Side-chain substitutions in a nanobody against THEM4

The nanobody covers a surface made mostly of loops on the bacterial acyl-coenzyme A thioesterase THEM4. The patch combines acidic and hydroxyl-bearing side chains with exposed backbone and a few hydrophobic groups.

Target sequence: MKLSDNNRCFGCGKENPLGLKIAFTLDRGNKAIKGEFTPRPEYQGYQGITHGGIIATLLDEAMVRLAFELGIYTVTAWMEIRYTSPLATGEKVFVSAQIIKDGKKLLEATAEITDSSGTCIAKARGKLMRV

Starting nanobody: EVQLQASGGGLVQAGGSLRLSCAASGSFLSIIQSAWYRQSPGKERELVAKSYEGETNYADSVKGRFTISNDAAKNTVDLQMNSLKPEDTAVYYCNAIFGFERANRDSLMAVWGQGTQVTVSS

The two are predicted to dock like this:
């Protein structure tokens, strides 16, 4: 199956008016990607606190975009998330992802969200199915 | 319902110290997380210090000079700033995440305080 990108992805699509518009920088040499994100007030779950689903979207998008930028088309088959610290809306964070296993049918990747003080917000491990 | 009021800013000579305090008021059970941010003119707001579950973390630019602490008896989030530099000049903001009960279940709320100006002269 060949997937297409019309720039309307909820995570990083520039043309999605409701999207998060995460901008990523690829480190091709280390098979890694980095991005910055500041949750808007509209992304809250509890008052003033970023919804866990937004956190999950950041982690998933980092892993999938990394694969895509490396020329590998994937869909997420499985993702495990550990939420380690709550994140206030309006607080800038950094998301990163790295490929840890490049299998024939399945890629394994990790992703992490941290703030600028080094506090870990959440970590993920994902299995991405090659398509 | 829950509010944060920052105080303790002012003018200080380089090498000096200041203690910022952010007083919490209103109905809540506890302070779950606390943080201090700062913003200089023309720059983005940056995280300075954060405290969560007994761990404290600091921006590299302030490590060893600043200390964040909570005083549960006074319901304050404090930032002790030592060895101040002109680069520390900024408006300082506090943020806290509060725990409380709502409709028979635990809940959380994050609140931002108003800023307090710190000016460090050389």
């Amino acid at each position: 199956m060949k997937l297409s990108d019309n720039n309307r992805c909820f995570g990083c699509g520039k043309e999605n008016p409701l999207g998060l518009k995460i901008a990523f920088t690829l480190d091709r040499g280390n098979k890694a990607i980095k991005g910055e994100f500041t949750p808007r007030p509209e992304y809250q779950g509890y008052q003033g606190i970023t919804h866990g689903g937004i956190i999950a979207t950041l982690l998933d998008e980092a892993m999938v975009r990394l694969a895509f930028e490396l020329g590998i088309y994937t869909v997420t088959a499985w993702m495990e998330i550990r939420y380690t610290s709550p994140l206030a809306t309006g607080e800038k964070v950094f998301v990163s992802a790295q490929i840890i296993k490049d299998g024939k049918k399945l890629l394994e990747a990790t992703a992490e969200i941290t703030d600028s003080s080094g506090t870990c917000i959440a970590k993920a491990r994902g299995k991405l199915m090659r398509v | 319902e829950v509010q944060l009021q920052a105080s303790g800013g002012g003018l200080v000579q380089a090498g000096g110290s200041l203690r910022l305090s952010c007083a919490a008021s209103g109905s809540f059970l506890s302070i779950i997380q606390s943080a201090w941010y700062r913003q200089s003119p023309g720059k983005e707001r940056e995280l300075v210090a954060k405290s969560y579950e007994g761990e404290t973390n600091y921006a590299d630019s302030v490590k060893g000079r600043f200390t964040i602490s909570n005083d549960a008896a006074k319901n304050t989030v404090d930032l002790q700033m030592n060895s101040l530099k002109p680069e520390d000049t900024a408006v300082y903001y506090c943020n806290a995440i509060f725990g409380f009960e709502r409709a028979n279940r635990d809940s959380l709320m994050a609140v931002w305080g108003q800023g307090t100006q710190v000016t460090v002269s050389s």

All structures and outcomes are computed rather than measured, with changes in binding judged by how a structure prediction model scores each variant's interface. Numbering runs sequentially along each chain and follows no antibody scheme. Every substitution is made in the binder, on the best design so far, called the template.

The first variant changes lysine 50 to asparagine, isoleucine 97 to leucine and aspartate 106 to methionine, and ranks far lower than the starting design. In the template, Lys50 of CDR2 forms salt bridges with target Glu91 and Asp115, while Ile97 of CDR3 rests against target Pro86. The variant cannot be placed reliably, so its contacts are unknown, but losing the charge opposite two carboxylates is a plausible cost.

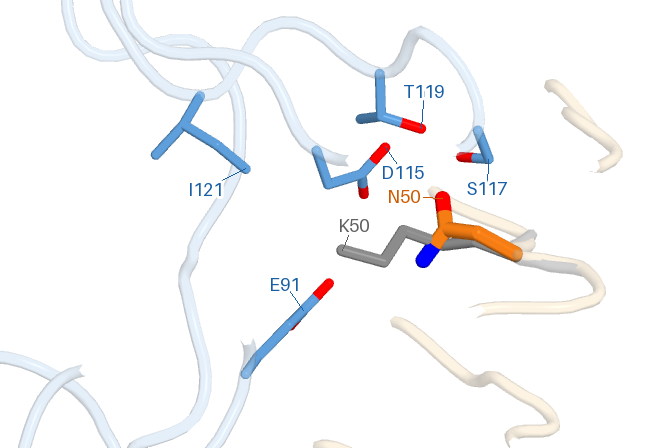
Lysine 50 to asparagine is overlaid on the template's pose, with the old side chain gray, the new one orange and target residues, including Glu91 and Asp115, blue. Throughout, dashed lines are the polar contacts of just the one model drawn; the discussion ignores those that don't recur across predictions.

Changing asparagine 57 to aspartate, asparagine 95 to valine, aspartate 106 to glycine and leucine 108 to tyrosine is far inferior by the score. The template's Asn57 hydrogen-bonds to target Thr119, and its Leu108 lies against target Tyr46 and Ile49. No dependable pose emerges; the new aspartate may be unwelcome near the target's acidic residues.

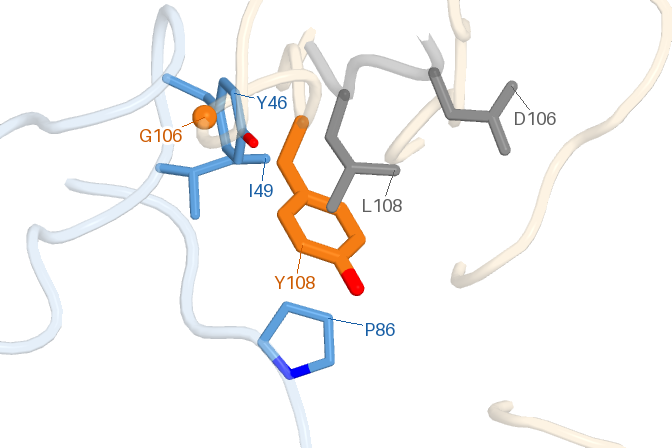
Leucine 108 to tyrosine and aspartate 106 to glycine are overlaid on the template's pose by target Tyr46 and Ile49.

Within CDR2, lysine 50 to arginine, tyrosine 52 to phenylalanine and asparagine 57 to lysine together rank far lower. The template's Tyr52 covers target Ser85 and Pro86, and the other two positions meet target Thr119. Keeping a positive charge at 50 and a ring at 52 does not secure a pose here, so shape and hydrogen bonding may also matter.

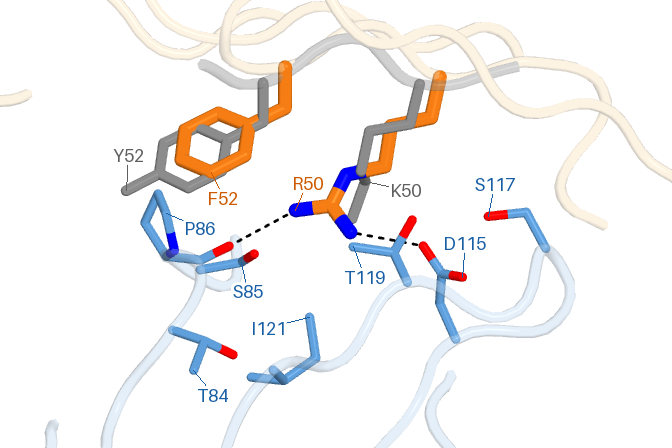
Lysine 50 to arginine and tyrosine 52 to phenylalanine appear with target Ser85, Pro86 and Asp115.

In CDR3, asparagine 95 to phenylalanine, leucine 108 to phenylalanine and alanine 110 to proline give a much lower rank. The template's Ala110 makes a backbone-to-backbone hydrogen bond with target Gln47. Proline lacks an amide hydrogen and could disturb that pairing, though the variant's position is too uncertain to tell.

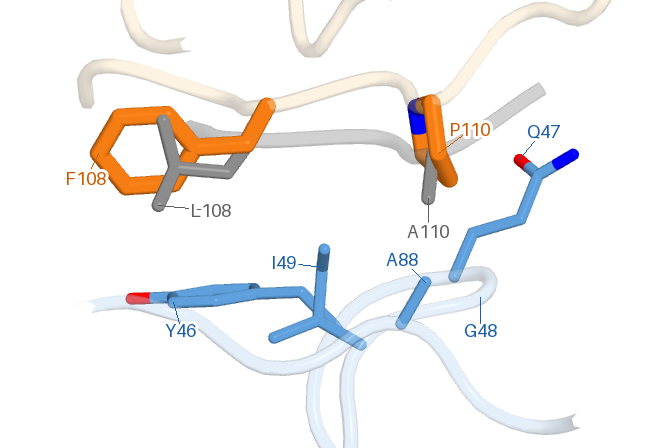
Alanine 110 to proline and leucine 108 to phenylalanine appear with target Tyr46, Gln47 and Gly48.

A variant with lysine 50 to glycine, arginine 102 to glutamine and alanine 110 to tryptophan is greatly inferior by the score. Glycine removes the side chain that makes the salt bridges, and tryptophan adds bulk where alanine fits against target Gly48. Either could explain why no convincing complex is found.

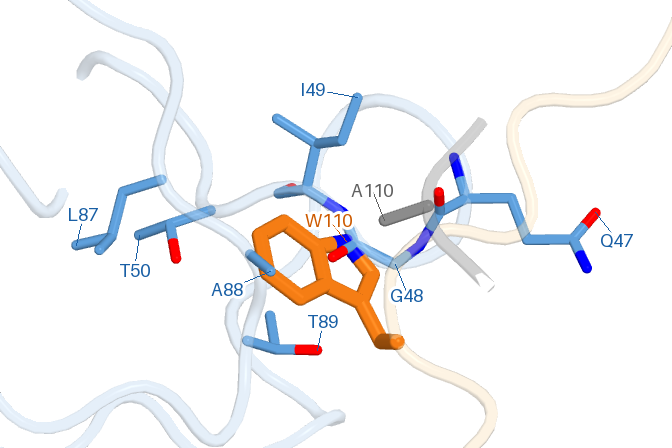
Alanine 110 to tryptophan is overlaid on the template's pose beside target Gln47, Gly48 and Ala88.

Glutamine 33 to asparagine, lysine 50 to aspartate and isoleucine 97 to proline rank far lower as a set. The template's Gln33, in CDR1, hydrogen-bonds to target Ser85 and the backbone of Pro86. Asparagine may fall short of them, and aspartate would face like charges, but there is no trustworthy pose to check.

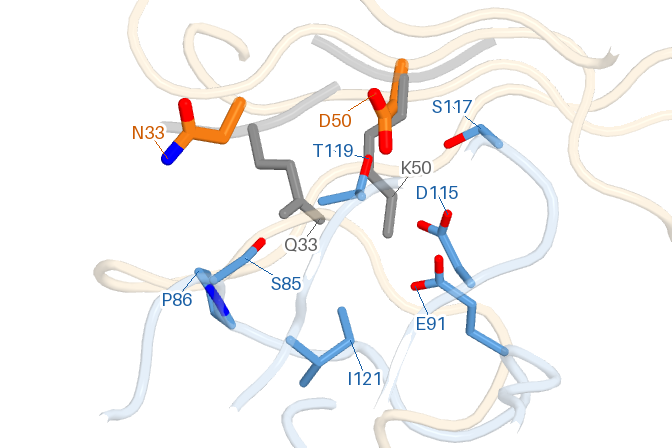
Lysine 50 to aspartate and glutamine 33 to asparagine are overlaid on the template's pose near target Ser85, Glu91 and Asp115.

With alanine 59 to glutamine, asparagine 95 to phenylalanine and alanine 110 to tyrosine, the design ranks much lower. The template's Ala59 only grazes target Ser116 and Ser117, as its Asn95 does target Ala88. The docking is unresolved, perhaps because a ring at 110 crowds the close approach to the target's backbone.

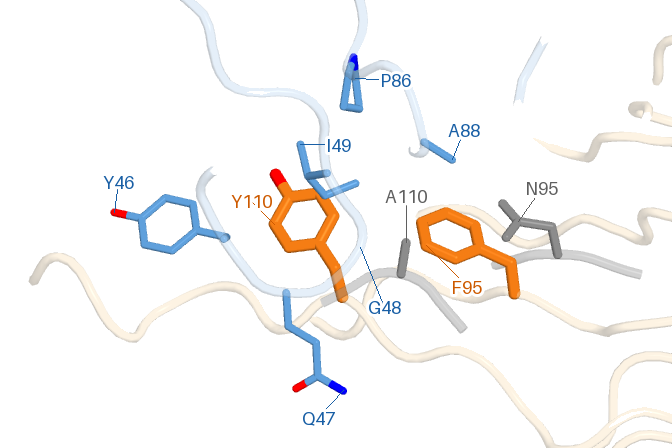
Alanine 110 to tyrosine and asparagine 95 to phenylalanine appear with target Gln47, Gly48 and Ala88.

Combining lysine 50 to arginine, isoleucine 97 to tyrosine and serine 107 to aspartate is far inferior by the score. The first two enlarge side chains already touching target Asp115 and Pro86, respectively, while the third adds charge near target Tyr46. Crowding is possible, although the variant has no reliable placement.

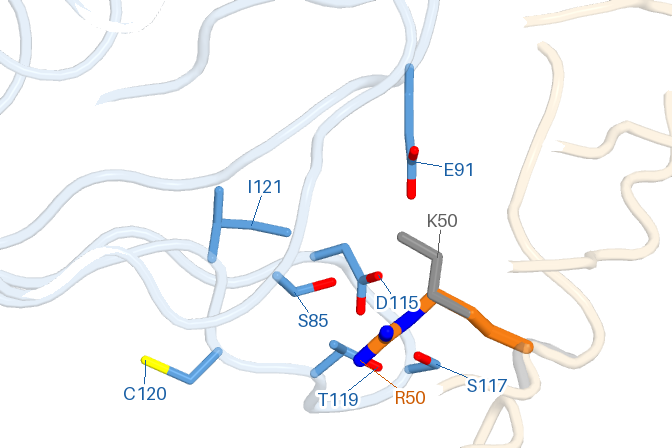
Lysine 50 to arginine is overlaid on the template's pose among target Glu91, Asp115 and Thr119.

Changing glutamine 33 to phenylalanine, asparagine 95 to tyrosine and methionine 109 to glutamine ranks higher than the starting design. Binder Phe33 trades hydrogen bonds for contact with target Pro86, whose ring suits an aromatic partner. Binder Tyr95 lies against target Ala88 and reaches the backbone of Gly48 with a hydrogen bond, while Gln109 keeps only a light touch on target Gln47. Elsewhere, binder Lys50 gains a hydrogen bond to target Ser85, and packing against target Ser117 is lost. The two new rings plausibly supply the gain, but neither is tested alone. This variant becomes the template.

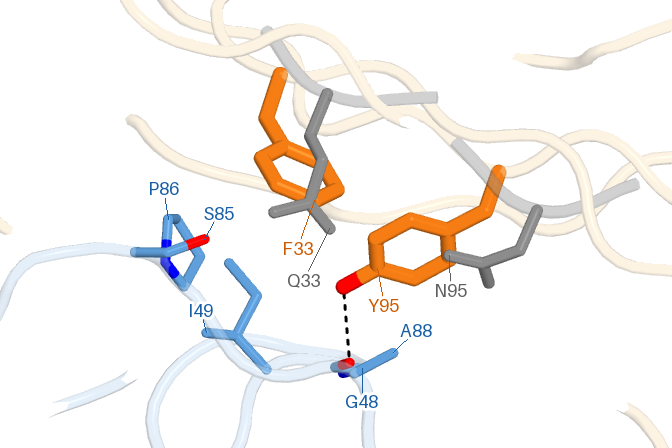
Glutamine 33 to phenylalanine and asparagine 95 to tyrosine appear with target Gly48, Pro86 and Ala88.

Lysine 50 to asparagine, tyrosine 95 to serine and isoleucine 97 to phenylalanine rank far below this template. Asparagine cannot keep the salt bridge to target Asp115, serine is probably too short for target Gly48, and phenylalanine alters the shape offered to target Ile49 and Pro86. The resulting pose is uncertain.

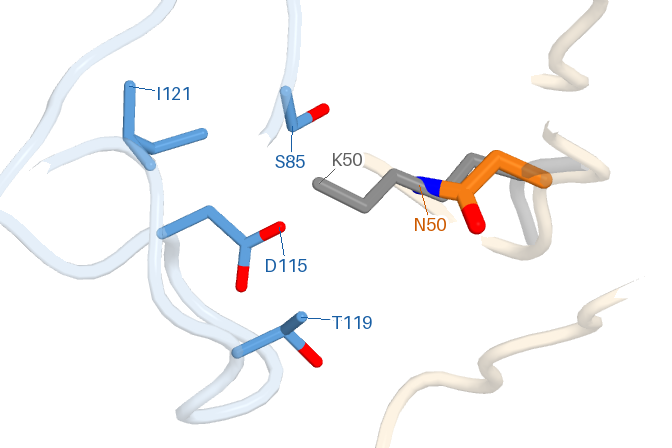
Lysine 50 to asparagine is overlaid on the template's pose near target Ser85, Asp115 and Thr119.

A variant carrying alanine 59 to methionine, glycine 99 to valine and aspartate 106 to glutamate is superior by the score. Binder Met59 only brushes target Ser116 and Ser117, and positions 99 and 106 have no consistent contact before or after, so their contacts do not explain the result. The unchanged Gln109 gains a hydrogen bond to target Gln47, possibly through a shift in CDR3. All three substitutions carry forward.

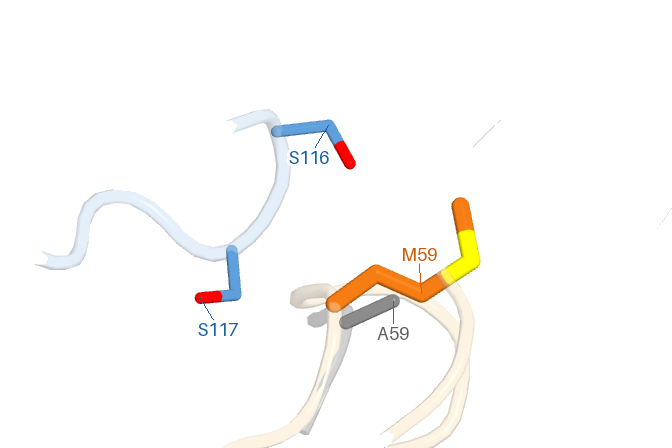
Alanine 59 to methionine appears beside target Ser116 and Ser117.

Phenylalanine 33 to glutamine, tyrosine 52 to phenylalanine and glutamine 109 to glycine produce a far lower rank. Binder Gln33 recovers its original hydrogen bonds, and Phe52 still covers target Ser85 and Pro86, but Gly109 gives up the bond to target Gln47. Binder Lys50 bridges to target Glu91 again while losing Ser85, and binder Tyr95 loses its bond to target Gly48. The restored polar contacts apparently fail to offset these losses.

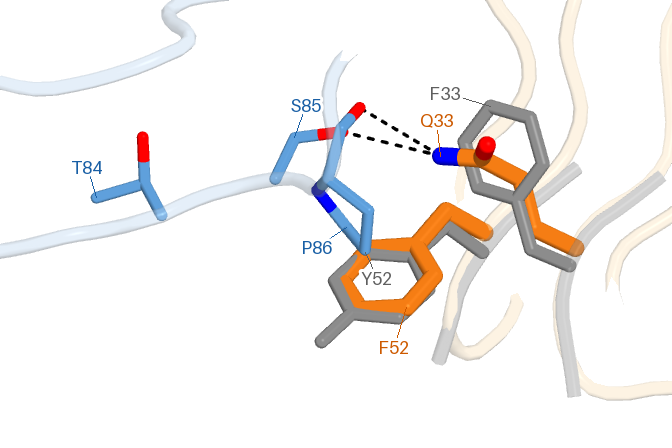
Tyrosine 52 to phenylalanine and phenylalanine 33 to glutamine appear with target Thr84, Ser85 and Pro86.

Changing tyrosine 52 to leucine, tyrosine 58 to phenylalanine, tyrosine 95 to glutamate and leucine 108 to tyrosine is greatly inferior by the score. The binder loses the rings at 52 and 95 that cover target Pro86 and Ala88, which may be why it finds no well-defined position.

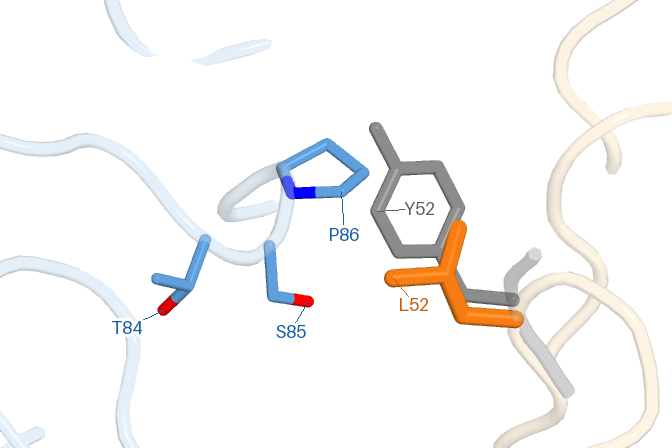
Tyrosine 52 to leucine appears with target Thr84, Ser85 and Pro86.

The variant with methionine 59 to threonine, isoleucine 97 to phenylalanine, serine 107 to phenylalanine and leucine 108 to isoleucine ranks much lower. The template's Ile97 fits against target Ile49 and Pro86, and its Leu108 against target Tyr46. A larger ring or altered branching could spoil these fits, but no credible pose is available.

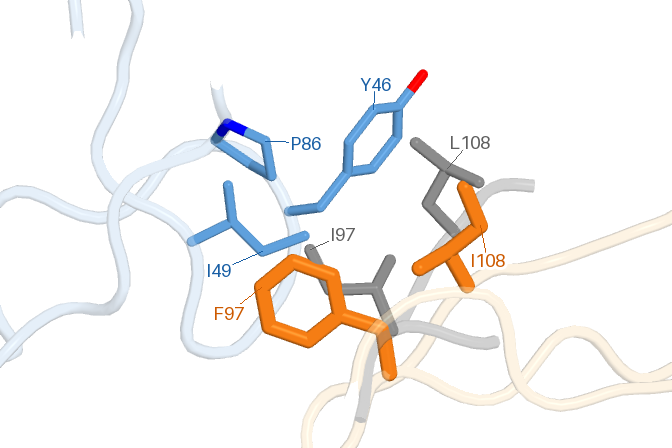
Isoleucine 97 to phenylalanine and leucine 108 to isoleucine appear with target Tyr46, Ile49 and Pro86.

Methionine 59 to asparagine, arginine 102 to lysine, serine 107 to glutamine and leucine 108 to proline together rank higher. Binder Pro108 takes over leucine's contact with target Tyr46, while Asn59 and Gln107 stay peripheral and Lys102 makes no lasting contact. Binder Ala110 gains a further backbone hydrogen bond to target Gln47. Proline may stiffen CDR3 in a shape suited to that pairing, though its effect is not isolated. The template takes all four substitutions.

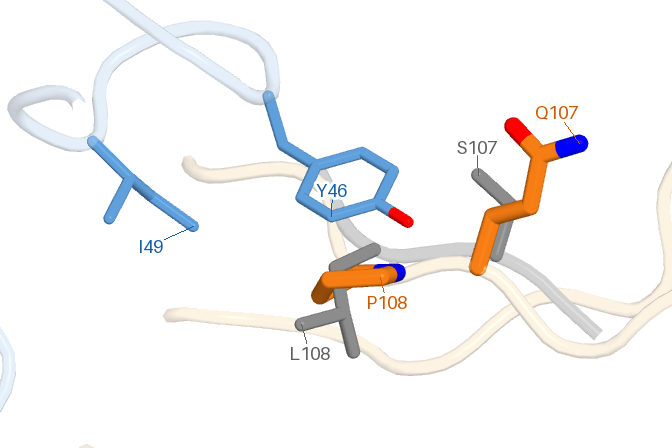
Leucine 108 to proline and serine 107 to glutamine appear with target Tyr46 and Ile49.

Lysine 50 to asparagine, tyrosine 58 to tryptophan and tyrosine 95 to proline make the design far inferior by the score. The new side chains can supply neither the salt bridge to target Asp115 nor the hydrogen bond to target Gly48, a likely reason why the complex is poorly defined.

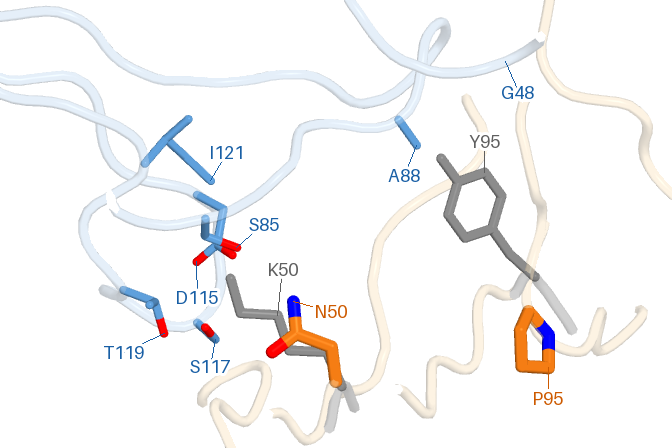
Lysine 50 to asparagine and tyrosine 95 to proline are overlaid on the template's pose near target Gly48, Ala88 and Asp115.

With asparagine 57 to histidine, asparagine 59 to serine and tyrosine 95 to valine, the variant ranks far lower. Binder His57 keeps the hydrogen bond and packing with target Thr119, and Ser59 remains marginal. Binder Val95, however, no longer reaches target Gly48 or Ala88, and binder Ala110 loses its added bond to target Gln47. The contacts suggest that losing the tyrosine is the main cost.

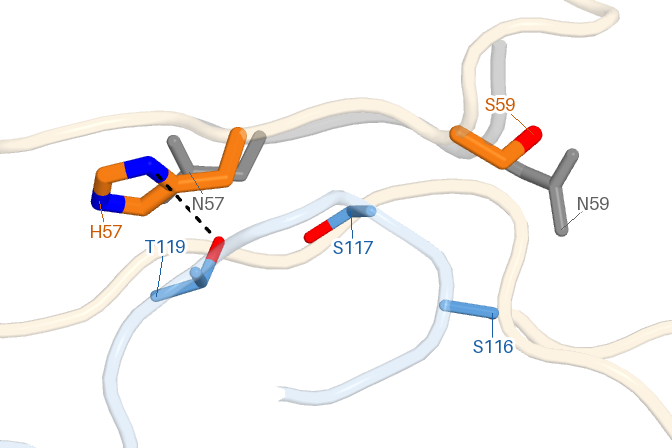
Asparagine 57 to histidine and asparagine 59 to serine appear with target Ser116, Ser117 and Thr119.

Changing tyrosine 52 to lysine, tyrosine 58 to tryptophan, tyrosine 95 to tryptophan and isoleucine 97 to glutamate ranks much lower. Charges replace two side chains that cover the nonpolar target Pro86, and tryptophan lacks the hydroxyl of Tyr95. Both seem unfavorable, though the variant cannot be positioned with confidence.

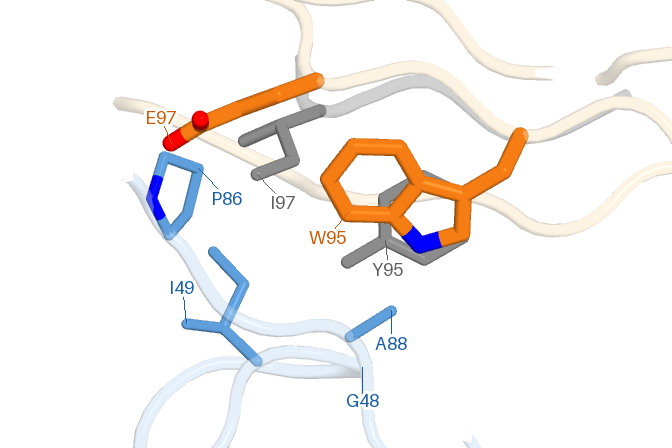
Tyrosine 95 to tryptophan and isoleucine 97 to glutamate appear with target Gly48, Ile49, Pro86 and Ala88.

The best design overall differs from the start by Phe33, Asn59, Tyr95, Val99, Lys102, Glu106, Gln107, Pro108 and Gln109. It ranks far higher than the starting nanobody, and its interface is predicted with moderate confidence.

Final sequence: EVQLQASGGGLVQAGGSLRLSCAASGSFLSIIFSAWYRQSPGKERELVAKSYEGETNYNDSVKGRFTISNDAAKNTVDLQMNSLKPEDTAVYYCYAIFVFEKANREQPQAVWGQGTQVTVSS

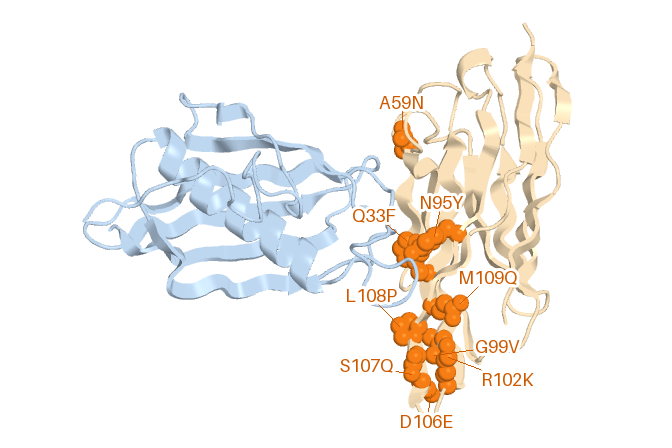
The whole final complex shows the target in pale blue, the binder in pale orange and the side chains that differ from the start as orange spheres.

The predictions favor a binder that surrounds target Pro86 with aromatic rings at 33 and 52 and isoleucine at 97. Beside this cluster they favor lysine at 50, pairing with target Asp115 and Ser85, and a hydrogen-bonding residue at 57 for target Thr119. Framework Tyr37, Glu44 and Leu47 meet target Glu91, Thr38 and Asp115, respectively, but are never varied.

Along the target loop from Tyr46 to Ile49, the preferred binder has proline at 108, glutamine at 109 and a small alanine at 110 that lets the backbones pair. Its Tyr95 combines a ring for target Ala88 with the reach to bond to target Gly48, a bond missing from both lower-ranked variants whose contacts can be read. Peripheral position 59 accepts several side chains.

The predictions argue against replacing binder Lys50, Tyr52, Tyr95 or Ile97, even with similar residues, and against a large ring or proline at 110. Because every variant carries several substitutions, each of these preferences is an inference from combinations.